Changing an antibody Fv against TusB, side chain by side chain

An arginine stood out in the site on TusB, a protein from Enterobacter sp.: it projected from a loop and met both chains of the starting antibody Fv. All structures and binding outcomes here were computed, not measured.

Target sequence: MLHTLSHSPWHADIEGLLRMLGDGDELLLIQDGVLAAIDGGRFIEILNNAPIKVIALKDDIDARGLAGQISTKIDVVGYTDFVKLAIKHPTQMSW

Starting Fv: VH: QITLKESGPTLVKPTQTLTLTCTFSGFSLSTSDIFVSWIRQPPGKALEWLASIWGDKFKLYNPSLKSRLTVTKDTSKNQVVLTMTNMDPVDTATYYCARDIESDSAYWGQGTLVTVSS VL: DIQMTQSPSSLSTSVGDRVTITCRASQDINKQLAWYQQKPGKAPKLLIYDATSLQSGVASRFSGSGSGTDFTFTISSLQPEDVATYFCQQYLSDPETFGQGTKLEIK

Binder residues carry HC (heavy chain) or LC (light chain) and are numbered sequentially along each chain; residues without a prefix belong to TusB. The arginine, R42, lay against HC F35 and HC L60 and formed salt bridges with LC D94 and LC E96. The site also took in loop residues such as W10, H11 and Q69, and helical ones such as E15, L35 and I46.

1. HC L60→F replaced a CDR-H2 leucine that rested against R42. The replacement rendered the binder more potent in predicted binding, and this variant became the current lead. The phenylalanine kept R42 and also reached E45 and I46, while HC S52 gained a hydrogen bond to R42. The larger ring probably covered helix surface that leucine could not reach.

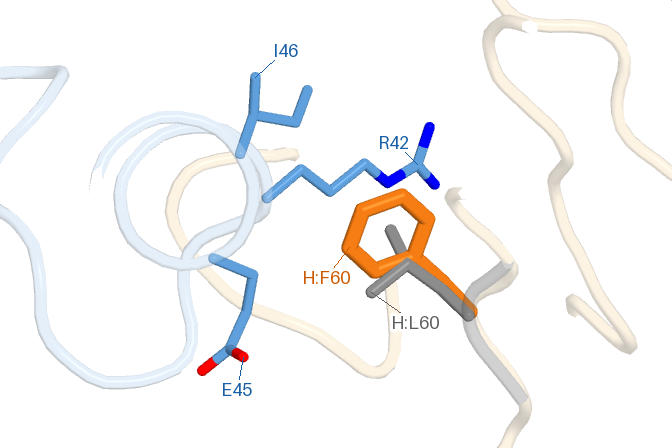
HC L60→F beside R42, E45 and I46, with the old side chain gray, the new one orange and target residues blue. Here and below, any dashes link polar atoms that lie close in one sampled model; only those that persist from model to model count as bonds in the text.

2. HC D33→S + HC W54→F changed an aspartate close to the like-charged E15 and a tryptophan touching I14, E15, L18 and I46. This variant was predicted to bind about as well as the current lead, which stayed. Serine added a hydrogen bond to E15, but phenylalanine retained only I46. Relief of repulsion may have offset the lost packing.

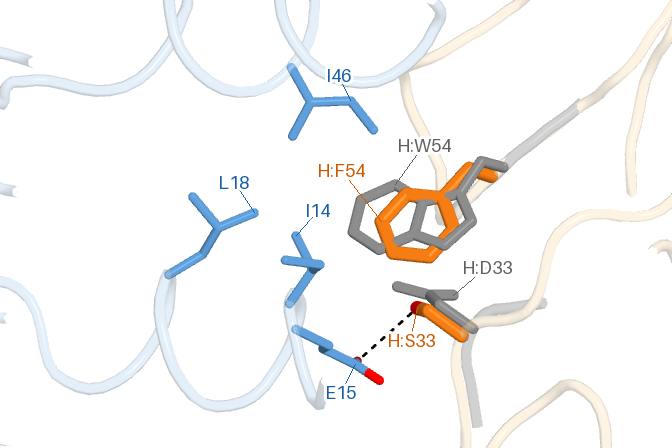
HC D33→S + HC W54→F with I14, E15, L18 and I46.

3. LC N30→W + LC D50→T replaced an asparagine lying against R64 and an aspartate hydrogen-bonded to H11. Put simply, the pair made the modelled binder stick slightly more tightly, and both were carried forward. Tryptophan spread across D32, L35 and R64, whereas threonine made no lasting contact, and HC E102 picked up hydrogen bonds to H11. Broader packing may have helped, but neither replacement was tested alone.

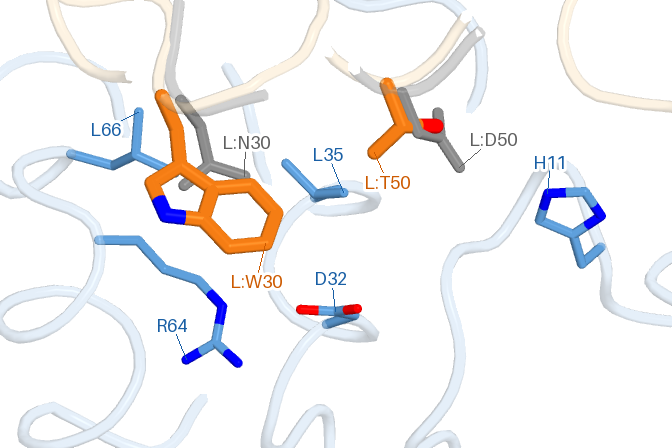
LC N30→W + LC D50→T with H11, D32, L35 and R64.

4. HC F58→M was evaluated at a CDR-H2 ring lying on E45, I46 and N49. The resulting binder was predicted to be about as tight as the current lead and was not kept. Methionine touched the same residues, suggesting that this patch did not require an aromatic ring.

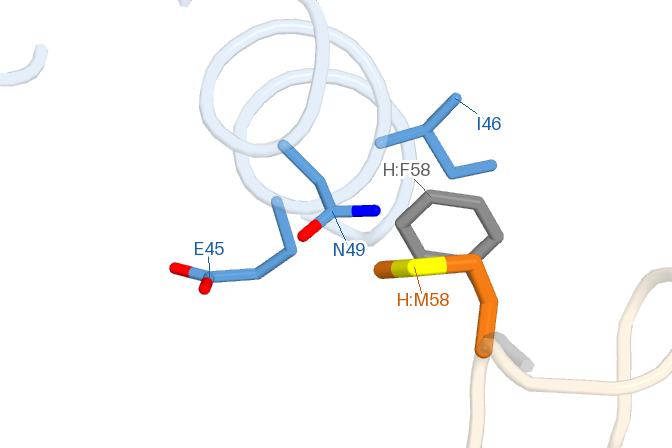
HC F58→M beside E45, I46 and N49.

5. HC D33→Y + HC S52→Y replaced the aspartate next to E15 and the serine hydrogen-bonded to R42. Together they rendered the binder less potent in the predictions and were dropped. The tyrosines lay against E15 and R42 respectively, but the serine's hydrogen bond disappeared, and HC W49 and HC F60 lost contact with R42. Crowding around the arginine was one possible cause, though either replacement could have been responsible.

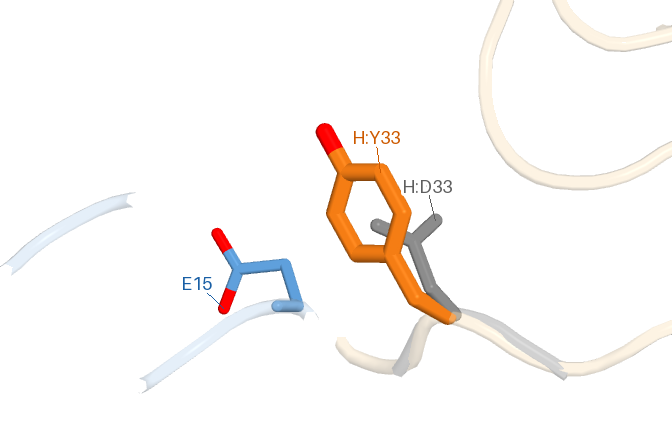
HC D33→Y next to E15.

6. LC S93→Y enlarged a CDR-L3 serine that touched G40. This variant was computed to bind worse than the current lead. Tyrosine contacted I38 and G40 and hydrogen-bonded to Q69, so its own contacts did not explain the decline. Elsewhere, HC F35 lost W10, and HC W49 and HC S52 lost contacts with R42, perhaps because the ring shifted the fit.

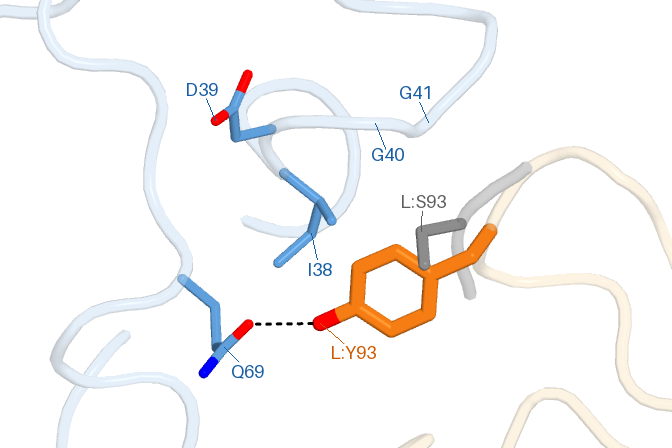
LC S93→Y with I38, D39, G40, G41 and Q69.

7. HC E102→R reversed the charge of a CDR-H3 glutamate that touched W10 and hydrogen-bonded to H11. In short, the binder was expected to stick much as before, and the current lead stood. Arginine kept W10 and a backbone hydrogen bond to H11 while bringing positive charge near R42. Charge at this position appeared to matter little.

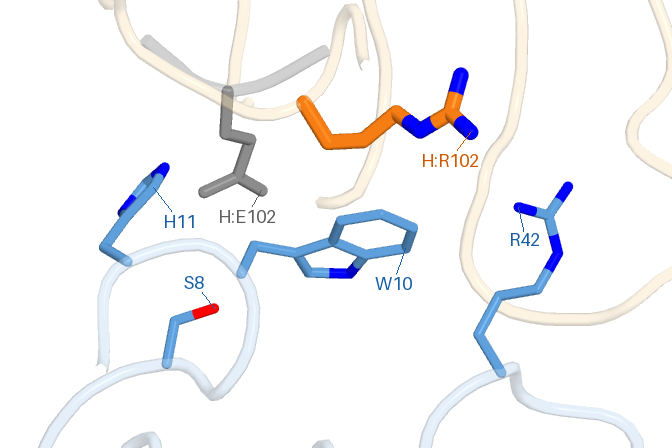
HC E102→R with W10, H11 and R42.

8. LC S93→Y + LC E96→L combined the tyrosine near G40 with replacement of a glutamate salt-bridged to R42. The result was a far looser predicted binder than the current lead. Tyrosine again reached I38 and Q69, and leucine touched R42 but could not pair with its charge. Since the tyrosine alone had cost less, the lost salt bridge probably accounted for the further decline.

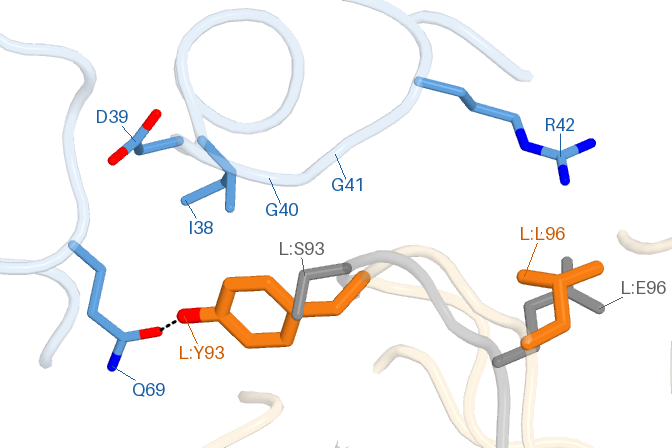
LC S93→Y + LC E96→L with I38, G40, R42 and Q69.

9. HC F58→V + HC E102→T shortened the side chain on E45, I46 and N49 and the one on W10 and H11. They left the binder neither clearly more nor less potent in the predictions, and were not retained. Valine only grazed its patch, and threonine kept just W10. The lost contacts may have been dispensable, or offset by gains such as a salt bridge between HC D100 and R42.

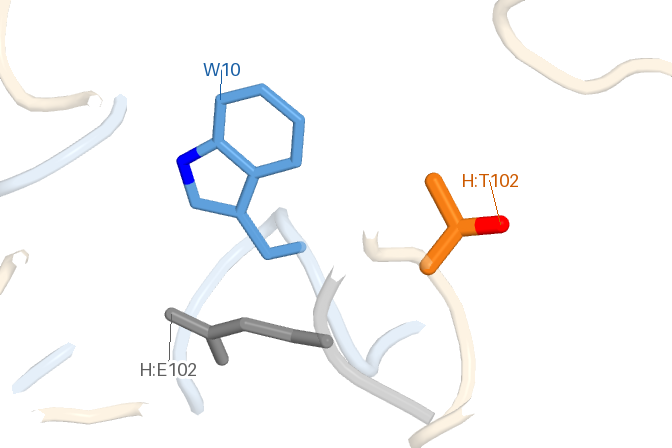
HC E102→T near W10, with the old binder laid onto the new pose.

10. HC D33→S + HC E102→S removed the acid beside E15 and the acid contacting W10 and H11. Predicted binding came out about the same, so the current lead remained. HC S33 touched E15 and made a backbone hydrogen bond to it, while HC S102 touched W10. Removing the like charge near E15 again brought no net gain, suggesting that the repulsion was mild.

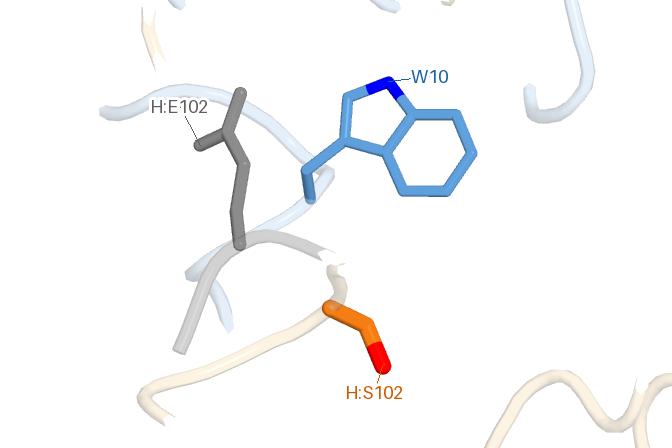
HC E102→S near W10, with the old binder superimposed on the new pose.

11. LC D94→N neutralized an aspartate that lay against R42, formed a salt bridge with it, and shared a backbone hydrogen bond with G40. Put simply, the modelled binder stuck about as before, and the replacement was set aside. Asparagine kept only the backbone bond. This salt bridge therefore seemed more expendable than the one from LC E96.

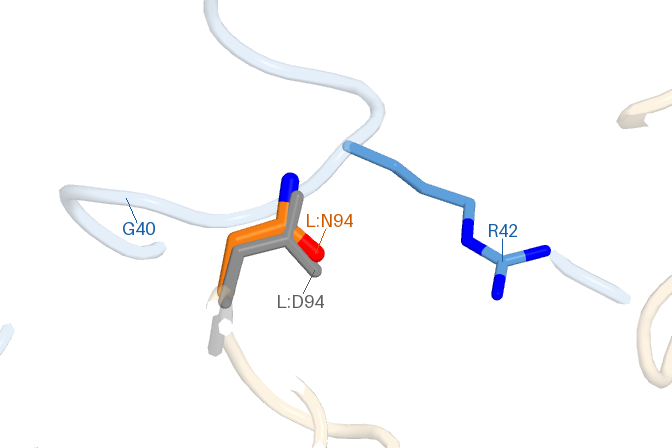
LC D94→N with G40 and R42.

12. LC W30→F was evaluated where tryptophan covered D32, L35 and R64. The resulting binder was computed to be about as tight as the current lead, which was retained. Phenylalanine gave up D32 but still lay on L35 and R64, so the extra reach of tryptophan apparently added little.

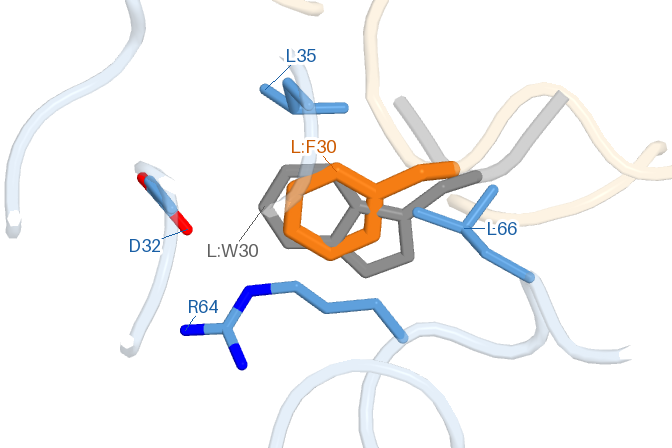
LC W30→F with D32, L35, R64 and L66.

13. HC D33→N + LC W30→N neutralized the aspartate beside E15 and restored the starting residue in place of the ring on D32, L35 and R64. The pair left predicted potency about the same and was not adopted. HC N33 hydrogen-bonded to E15, and LC N30 touched R64 and bonded to its backbone. These polar contacts may have made up for lost packing, and the result cautioned against crediting tryptophan alone for variant 3.

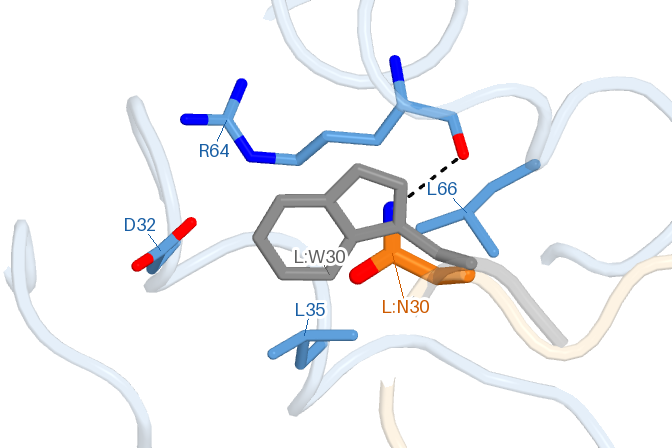
LC W30→N with D32, L35, R64 and L66.

14. LC S93→K + LC D94→Y changed the serine on G40 and the aspartate that engaged G40 and R42. This variant was predicted to bind slightly better and became the current lead. Lysine lay along I38 and hydrogen-bonded to Q69 and the D39 backbone. Tyrosine preserved the backbone bond to G40 and rested on G41 and R42, while R42 gained a salt bridge with HC D100 and a hydrogen bond with the HC I101 backbone. Together, the replacements probably fitted this target loop more closely.

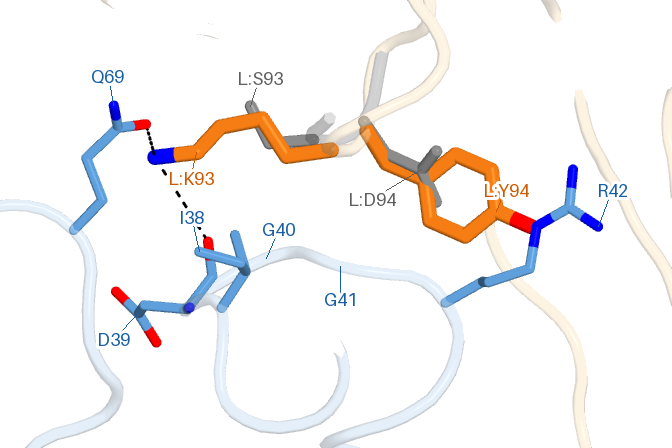
LC S93→K + LC D94→Y with the loop from I38 to R42, and Q69.

15. HC F35→Y + HC E102→W altered a phenylalanine nestled against R42, F43 and I46 and a glutamate that by then only brushed W10 and R42. In plain terms, the modelled binder stuck far less tightly. Tyrosine retained only R42, tryptophan touched W10, and HC D100, HC I101 and HC S103 lost polar contacts. Because HC position 102 had tolerated other residues, a hydroxyl in a largely nonpolar pocket was the likelier cause, although the bulky tryptophan could not be excluded.

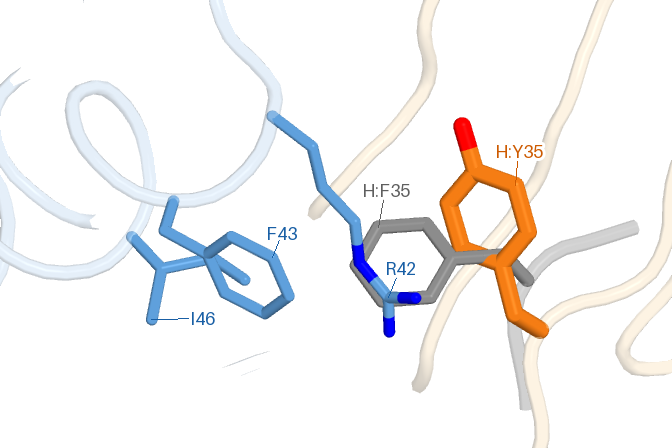
HC F35→Y with R42, F43 and I46.

16. LC K93→N was evaluated at the lysine contacting I38, D39 and Q69. The resulting binder was predicted to be looser than the current lead, so lysine stayed. Asparagine touched only G40, probably being too short to reach the lysine's partners. This single replacement supported a contribution from the lysine itself.

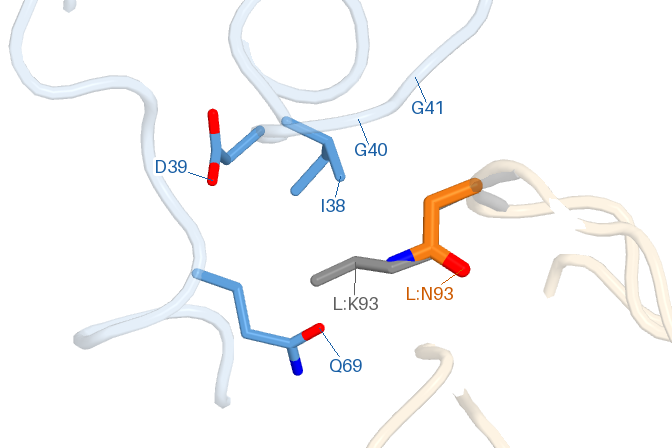
LC K93→N with I38, D39, G40 and Q69.

17. HC D100→E + LC W30→D lengthened an acid salt-bridged to R42 and replaced the ring on L35 and R64. They rendered the binder less potent in the predictions and were discarded. Glutamate kept the salt bridge, but neighboring HC I101 lost its bond to R42, and aspartate touched only L35. The longer acid may have displaced CDR-H3, or a charge may have suited the nonpolar L35 poorly; the pair did not separate these possibilities.

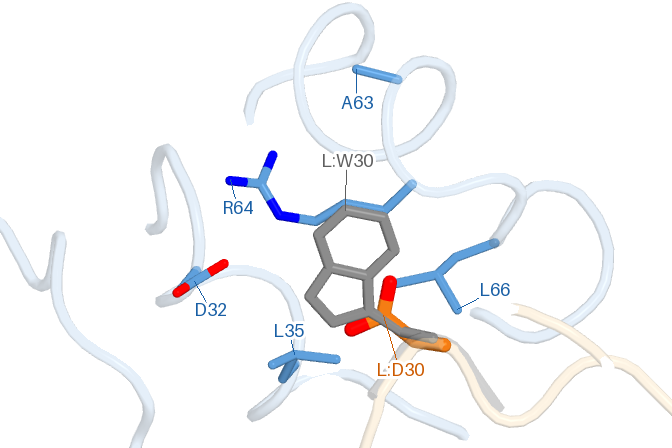
LC W30→D with D32, L35, A63, R64 and L66.

18. HC F58→Q + LC W30→Y exchanged the ring on E45, I46 and N49 and the ring on L35 and R64. This variant was expected to bind about the same, leaving the current lead in place. Glutamine touched E45 and I46 and hydrogen-bonded to N49, while tyrosine covered D32, L35 and R64 and hydrogen-bonded to D32. Both positions seemed able to accommodate neutral polar groups.

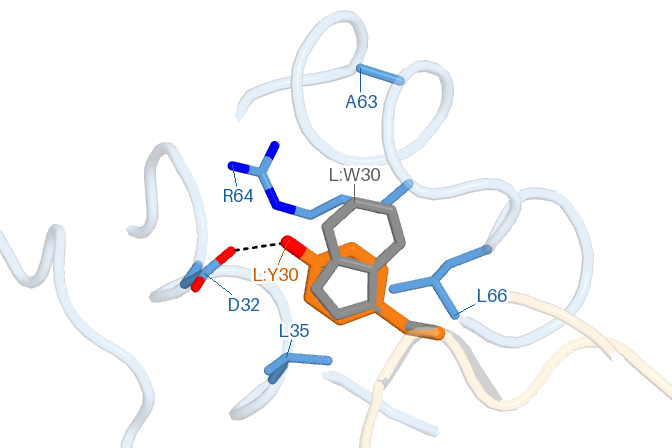
LC W30→Y with D32, L35, A63, R64 and L66.

The best design overall was variant 14, carrying HC L60→F + LC N30→W + LC D50→T + LC S93→K + LC D94→Y. It was predicted to bind far better than the starting Fv, and its interface was modelled with confidence.

Final Fv: VH: QITLKESGPTLVKPTQTLTLTCTFSGFSLSTSDIFVSWIRQPPGKALEWLASIWGDKFKFYNPSLKSRLTVTKDTSKNQVVLTMTNMDPVDTATYYCARDIESDSAYWGQGTLVTVSS VL: DIQMTQSPSSLSTSVGDRVTITCRASQDIWKQLAWYQQKPGKAPKLLIYTATSLQSGVASRFSGSGSGTDFTFTISSLQPEDVATYFCQQYLKYPETFGQGTKLEIK

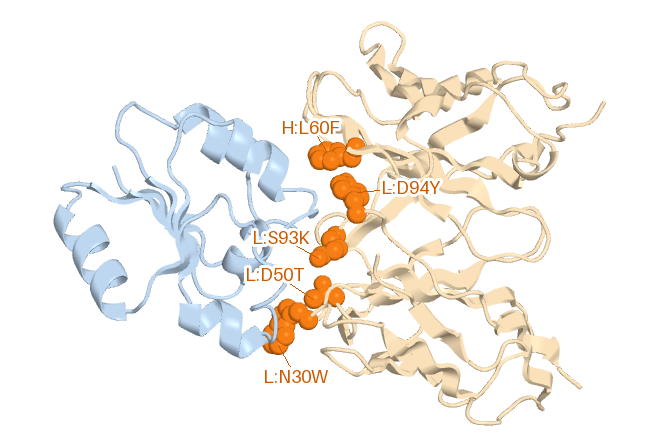
The whole final complex, with TusB pale blue, the binder pale orange and side chains that differ from the start as orange spheres.

The predictions favored a binder that surrounded R42 with acids and aromatic rings. LC E96 and HC D100 supplied the charge, while HC F35, HC F60 and LC Y94 supplied packing that extended onto neighboring target residues. They also favored a long, flexible hydrogen-bond donor at LC position 93, where lysine reached D39 and Q69. HC W54 on L18 and I46, and LC Y91 and HC S103 at W10, completed much of the interface, though their separate contributions were not tested.

HC positions 33, 58 and 102 accepted varied side chains with little predicted change, and LC position 30 accepted aromatic rings or, in one pair, asparagine. The predictions disfavored leucine in place of LC E96, and tyrosine or asparagine at LC position 93. Tyrosines at HC positions 35 and 52, a longer acid at HC position 100 and aspartate at LC position 30 also warranted caution, although each was seen only alongside another replacement.